# Ranked variants of a minibinder against a DUF538 family protein

The target is a DUF538 family protein from Pentapetalae.

Target sequence: MSSQETKTDQREGAEIYNGGGTICKQKANEILSTMNLPKGLLPLDNMTEIGYNKSTGYVWIKIKNKITHKFKAIGQNVSYDSEVTAFVENRRMRKLSGVKSRELFLWVTIADIAINDQDPTKITFATSTGLSRTFPVTAFEEE

Starting binder sequence: SIRKRLTKRLAEFFKKNEDMFSQYFDPDDFEDAGDYMAQLLLGKKNGTLSGAEQAAYDFYKLALGDLFDDIYDEFEDFIREQ

Computed backbone of the complex, before any changes:
Amino acid sequence: MSSQETKTDQREGAEIYNGGGTICKQKANEILSTMNLPKGLLPLDNMTEIGYNKSTGYVWIKIKNKITHKFKAIGQNVSYDSEVTAFVENRRMRKLSGVKSRELFLWVTIADIAINDQDPTKITFATSTGLSRTFPVTAFEEE
Amino acid sequence: SIRKRLTKRLAEFFKKNEDMFSQYFDPDDFEDAGDYMAQLLLGKKNGTLSGAEQAAYDFYKLALGDLFDDIYDEFEDFIREQ
Repeated sequence: MSSQETKTDQREGAEIYNGGGTICKQKANEILSTMNLPKGLLPLDNMTEIGYNKSTGYVWIKIKNKITHKFKAIGQNVSYDSEVTAFVENRRMRKLSGVKSRELFLWVTIADIAINDQDPTKITFATSTGLSRTFPVTAFEEE
Repeated sequence: SIRKRLTKRLAEFFKKNEDMFSQYFDPDDFEDAGDYMAQLLLGKKNGTLSGAEQAAYDFYKLALGDLFDDIYDEFEDFIREQ
């Protein structure tokens, strides 16, 4: 089985919302809240589709155009591709695709986001290169 | 200066290979990225990198992978031409 067929399996039976940015944003916020993740992790106002497989935690989000968002509290620029996917579970996003952070002029893929079990005021972003950065959770709460 | 010439050489190398490098650098940043890379490459060659600069050098090597080897080859060619 190819990885393409595995992605198709993850979307089978998923809830799918295509009804515009407001509906998609409400669903994204619901998923994040249910999984105890801050809503500011997905500052996406232009979603065209969100899919959620409740049984596996698989999420995909489509946006019209790639965007870059600056998280001013931590001085980080983060980009979101036209399609973002992840497995969402309690306090964690795993196997992230389509999200990058800017480090020393480079855009590096963020592969994992997790709230620290021993200190839930801290959230750690791990890149595909194995490097990680830890920030206060409050930096990612919506105003 | 050798750093300014190297910066220009690296920025031109990024532009010539924009399809590959734009996956990592914004094209608007090629000159600034080239300048910082020139600083690191010359410092590495001369044995003058600070601890922070060595960490940045190592980060680029890891993050760019094979593309870093291509940058290093371009740097080596530049040095040979001087």

All structures and binding effects described here come from computation, not from measurement.

## Trial 1: F25→P + Y36→R

F25→P + Y36→R is predicted to bind worse than the starting design, which remains the baseline. In that design, binder loop residue F25 rests against target F105 and L106, and Y36 in helix 3 also meets F105. The variant cannot be placed reliably, but losing both rings plausibly leaves these hydrophobic residues less well covered.

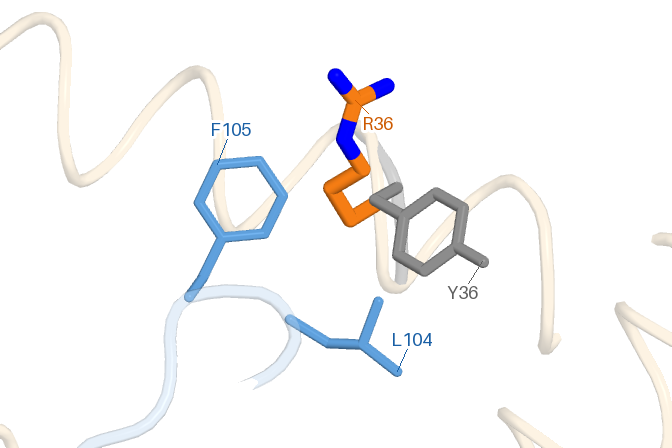
Y36→R overlaid on the baseline pose near target L104 and F105, with the old side chain gray, the new one orange and target residues blue. Here and below, any dashes link polar atoms that lie close in one sampled model; the description keeps to bonds found in a majority of the models.

## Trial 2: F25→M + L64→E

F25→M + L64→E appears to impair predicted binding and is dropped. Binder F25 and L64, the latter in helix 4, both lie against target L106. The new contacts are uncertain. A carboxylate beside a leucine could be costly to desolvate, although the missing ring may also matter.

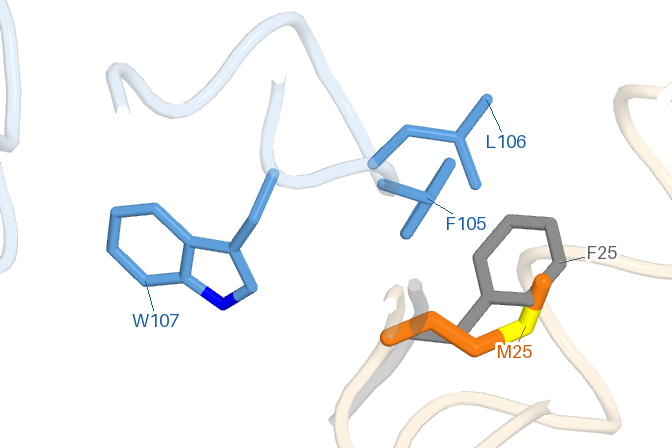
F25→M with target F105, L106 and W107.

## Trial 3: D29→R + F59→D

With D29→R + F59→D, the modelled complex is likely much looser than with the baseline. Binder loop residue D29 forms a salt bridge with target R102, while F59 in helix 4 contacts target E103, L104, L106, V108 and L131. No dependable pose emerges. Arginine would be expected to repel R102, and aspartate would bring charge into a largely nonpolar patch.

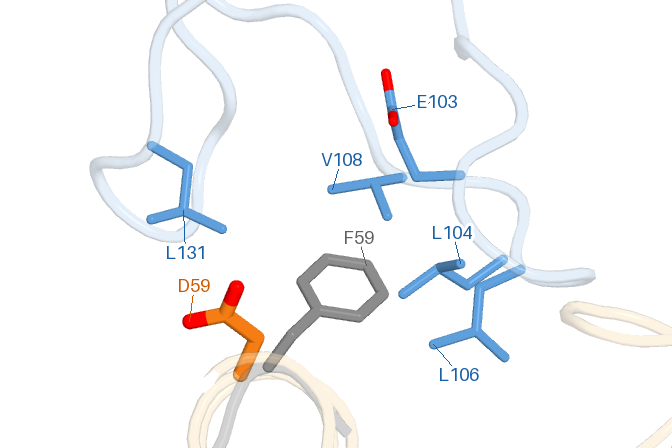
F59→D overlaid on the baseline pose, with target E103, L104, L106, V108 and L131.

## Trial 4: A33→F + L62→K

A33→F + L62→K may leave the binder about as potent as the baseline in the prediction, and neither swap is kept. In helix 3, A33 touches target F105, and the larger phenylalanine also reaches L106. In helix 4, lysine preserves the contact of L62 with target T129 and adds a hydrogen bond to its backbone. These extra contacts bring no evident gain.

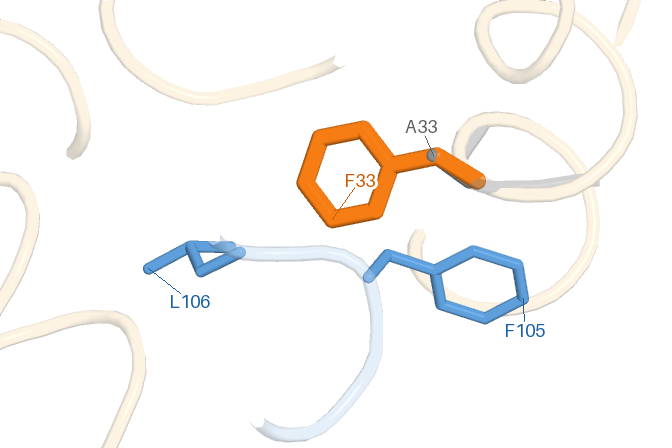
A33→F beside target F105 and L106.

## Trial 5: D26→M + D32→M

For D26→M + D32→M, the computed call is worse. In the baseline, binder loop residue D26 hydrogen-bonds to target W107, and D32 in helix 3 leans on target F105. The variant's placement is unclear. Methionine is a poor hydrogen-bond partner, so losing the link to W107 is one possible cause.

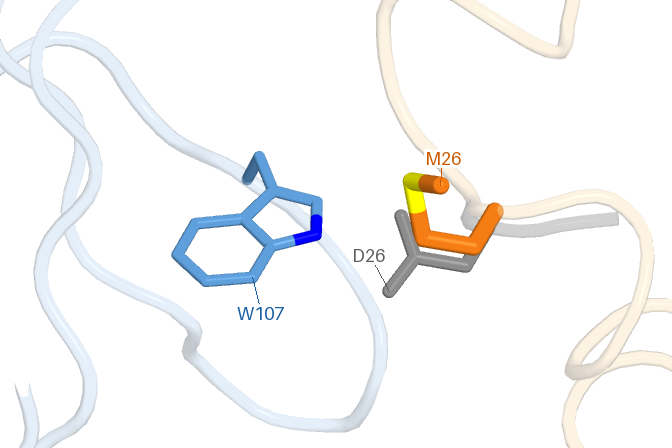
D26→M beside target W107.

## Trial 6: D32→G + Y36→F

D32→G + Y36→F appears to impair modelled binding severely. Both original residues face target F105 from helix 3, and their replacements cannot be located with confidence. Glycine removes a side chain and may destabilize the helix, while phenylalanine removes only a hydroxyl, but their effects are not separated.

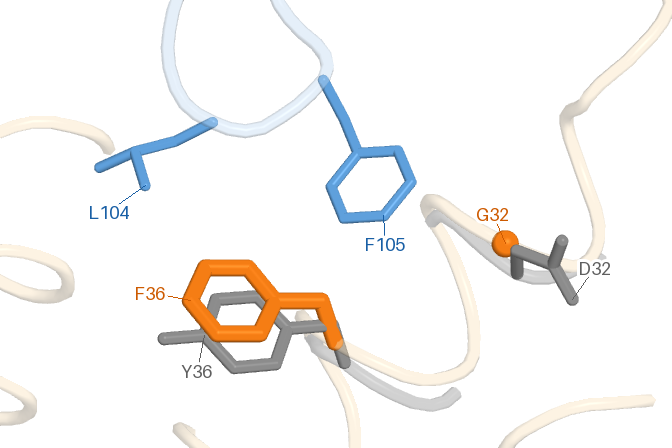
D32→G + Y36→F near target L104 and F105.

## Trial 7: L62→K + A63→R

The predicted complex bearing L62→K + A63→R is likely looser than the baseline complex. In binder helix 4, L62 contacts target T129, and A63 only grazes L106 and T129. The variant has no reliable pose. Because K62 is tolerated alongside F33 in trial 4, suspicion falls on the long, charged arginine, though that comparison is indirect.

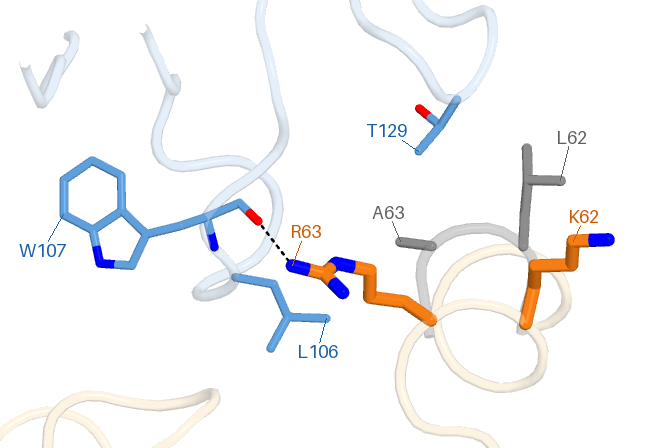
L62→K + A63→R with target L106, W107 and T129.

## Trial 8: F25→W + Y36→H

F25→W + Y36→H may make the binder less potent, according to the prediction. Both positions stay aromatic, yet the original packing against target F105 and L106 gives way to an uncertain arrangement. Tryptophan may be too bulky for the loop, or histidine may cover F105 less well.

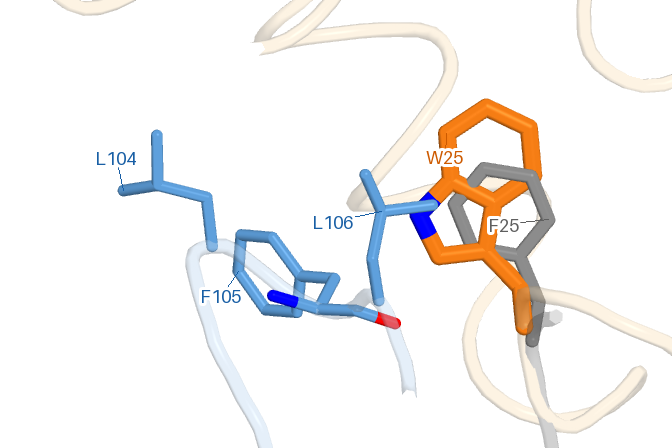
F25→W with target L104, F105 and L106.

## Trial 9: A33→F + Y36→E

A33→F + Y36→E is predicted to bind better and becomes the baseline. Both helix 3 positions contact target F105 before and after. Elsewhere, binder F25 loses touch with F105, and binder Y60 moves its hydrogen bond from the backbone of target L104 to that of F105. F33 brings no net gain with K62 in trial 4, so the benefit may come from E36 or from the pair, which in effect relocates a ring by one helical turn.

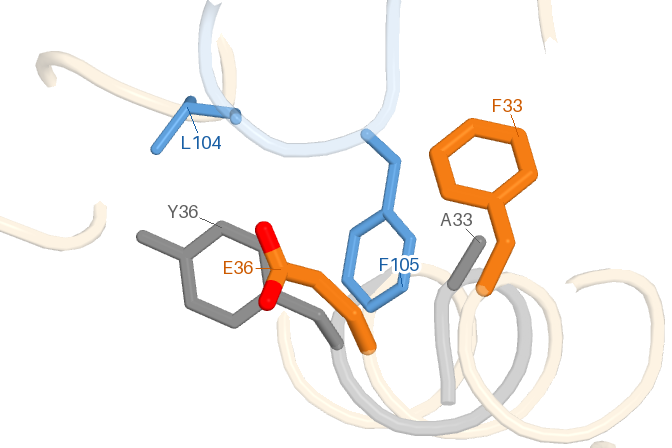
A33→F + Y36→E near target L104 and F105.

## Trial 10: D29→E + A63→V

D29→E + A63→V appears to improve computed binding, and both swaps are carried forward. The longer glutamate retains the salt bridge to target R102 but gives up the contact with F105. Valine settles against target L106, which alanine only brushes. Better salt-bridge geometry, added nonpolar packing or both could account for the gain.

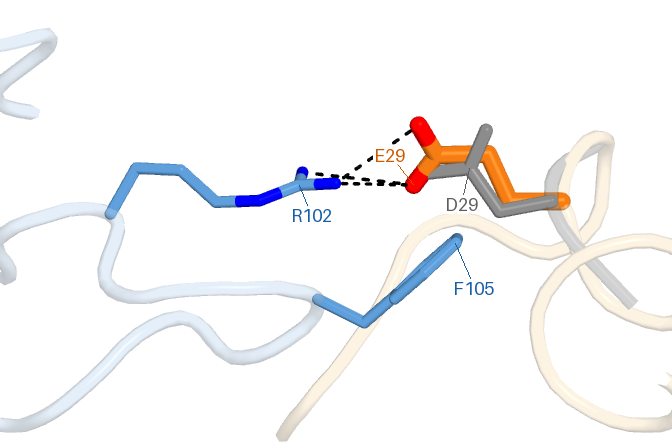
D29→E with target R102 and F105.

## Trial 11: Q23→I + E29→D

With Q23→I + E29→D, the modelled complex is likely far looser than with the baseline. Binder Q23 in helix 2 makes a backbone hydrogen bond to target K100, and E29 pairs with target R102. The new contacts cannot be assigned. Aspartate reaches R102 in the starting design, so the shorter acid is not an obvious full explanation, and the branched isoleucine may disturb the local backbone.

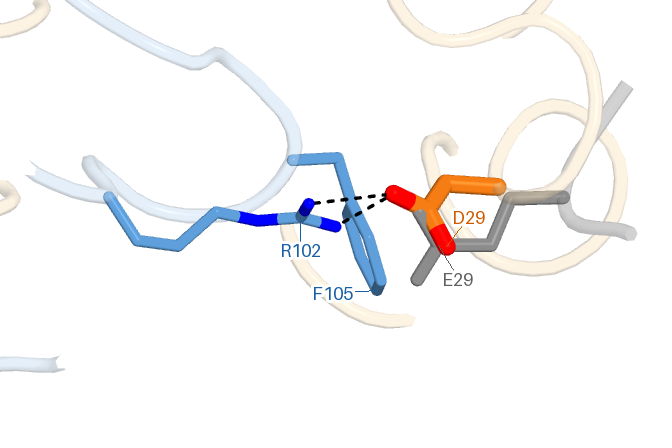
E29→D with target R102 and F105.

## Trial 12: L62→Q + L64→Y

L62→Q + L64→Y may sharply lower the binder's predicted potency. In the current baseline, these helix 4 leucines lie against target L131 and L106, respectively. The variant has no trustworthy pose, but a polar amide and a bulky phenol are plausibly poor substitutes in leucine-to-leucine packing.

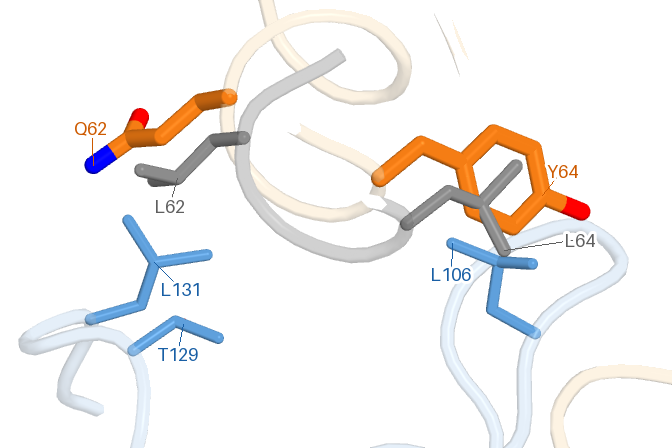
L62→Q + L64→Y with target L106, T129 and L131.

## Trial 13: D26→T + F33→I

For D26→T + F33→I, the predicted call is worse. In the baseline, binder D26 both forms a salt bridge with target R102 and hydrogen-bonds to W107, whereas neutral threonine makes no lasting contact. I33 still meets target F105, but binder F59 loses target V108 and binder Y60 no longer packs against F105. The cost may combine missing polar links with poorer packing nearby.

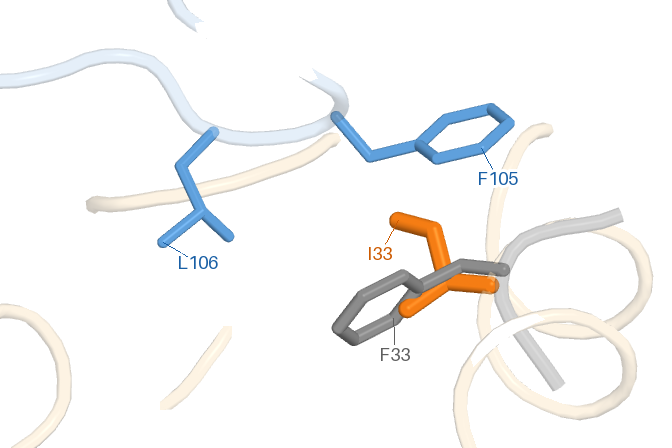
F33→I beside target F105 and L106.

## Trial 14: E18→K + F25→V + V63→S

E18→K + F25→V + V63→S appears to improve modelled binding and becomes the baseline. Position 18 in helix 2 has no stable target contact with either side chain. Binder F25 and V63 both press on target L106, whereas the smaller V25 and S63 only skim the surface. The contacts do not explain the gain, although reduced crowding or the change in net charge could contribute.

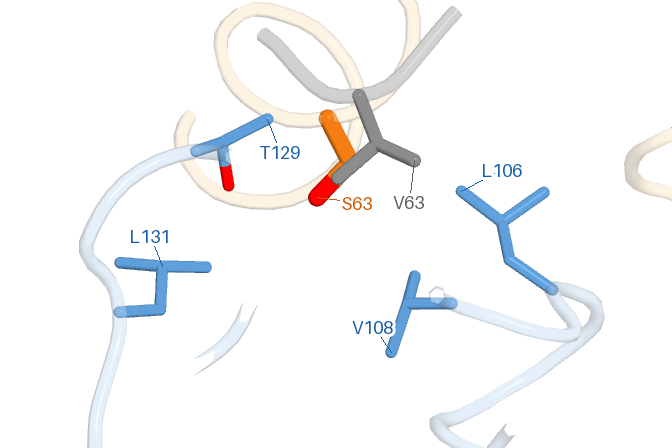
V63→S with target L106, V108, T129 and L131.

## Trial 15: E29→I + E36→I

The computed complex bearing E29→I + E36→I is likely much looser than the baseline complex. Both isoleucines touch target F105, as the glutamates do in this baseline, but the salt bridge from position 29 to target R102 disappears. Binder Y60 returns its hydrogen bond to the backbone of target L104, and binder L62 gains target T129. Nonpolar contact seems unable to make up for the lost acids.

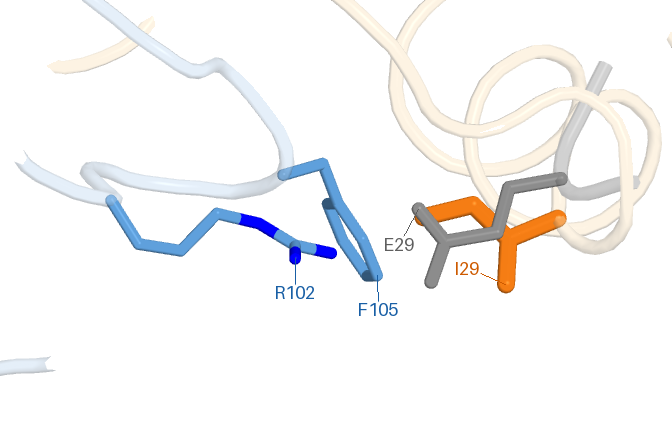
E29→I with target R102 and F105.

## Trial 16: V25→M + F59→W

V25→M + F59→W may render the binder far less potent in the model. Methionine, like valine, only grazes target F105 and L106. Tryptophan keeps most partners of F59 but loses target L131, and binder F33 separates from target L106. The larger ring may fit this patch poorly and shift neighboring packing.

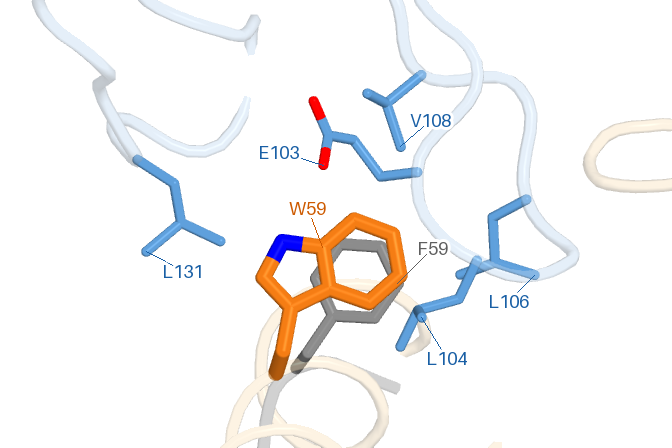
F59→W with target E103, L104, L106, V108 and L131.

## Trial 17: E29→K + F59→M

E29→K + F59→M is predicted to bind worse than the baseline. Lysine still touches target F105 but cannot pair with the like-charged R102. Methionine holds target E103, L104 and L106 while losing V108 and L131, and binder D26 loses its hydrogen bond to target W107. Both the polar and nonpolar losses may contribute.

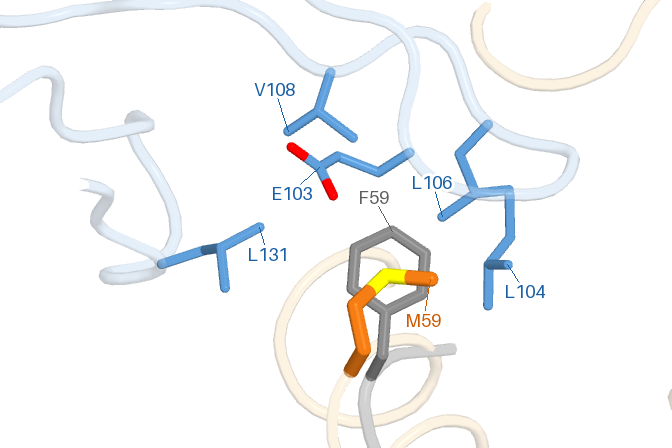
F59→M with target E103, L104, L106, V108 and L131.

## Trial 18: D26→L + F59→Y

D26→L + F59→Y appears to impair predicted binding, and the baseline stands. Leucine rests on target W107 but forfeits the hydrogen bond to it and the salt bridge to R102. Tyrosine adds a hydrogen bond to the backbone of target E103 and loses V108. The new bond seems insufficient to offset these losses.

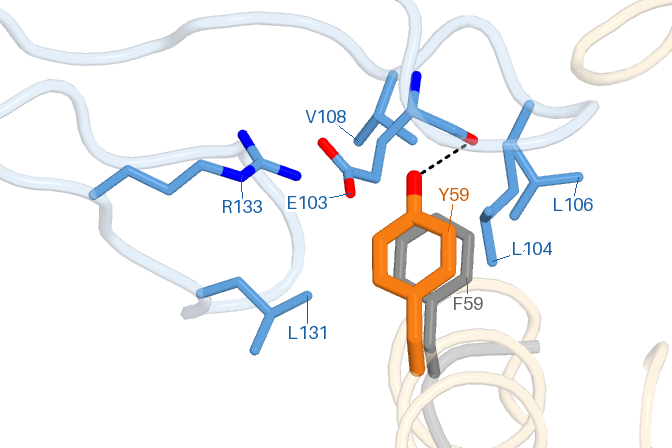
F59→Y with target E103, L104, L106, V108, L131 and R133.

## Final design

The best design is the trial 14 variant, which is predicted to bind far better than the start. It carries E18→K + F25→V + D29→E + A33→F + Y36→E + A63→S, and its interface is modelled with confidence.

Final binder sequence: SIRKRLTKRLAEFFKKNKDMFSQYVDPDEFEDFGDEMAQLLLGKKNGTLSGAEQAAYDFYKLSLGDLFDDIYDEFEDFIREQ

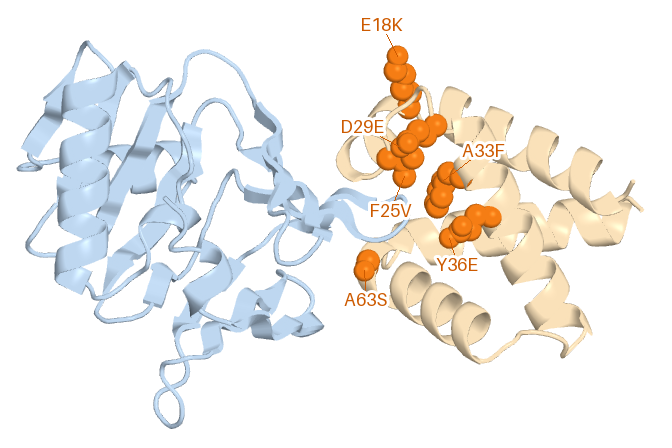
The final complex, with the target pale blue, the binder pale orange and side chains that differ from the start as orange spheres.

## What the target wants from a binder

The predictions favor nonpolar cover for target L104, F105, L106, V108 and L131. Binder F59 spans most of this patch, supported by Y60 and the leucines at 62 and 64, while D32, F33 and E36 surround target F105. They also favor acids facing target R102, with glutamate at binder position 29 and aspartate at 26, which also bonds to target W107. Hydrogen bonds involving backbone atoms link binder Q23, Y24 and Y60 to target K100, W107 and F105, respectively. Small side chains suffice at binder positions 25 and 63.

The predictions disfavor removing either acid near target R102, replacing binder F59 even with another aromatic, and placing charged or bulkier residues at binder positions 63 and 64. Because every trial combines swaps, these preferences for individual positions remain inferences.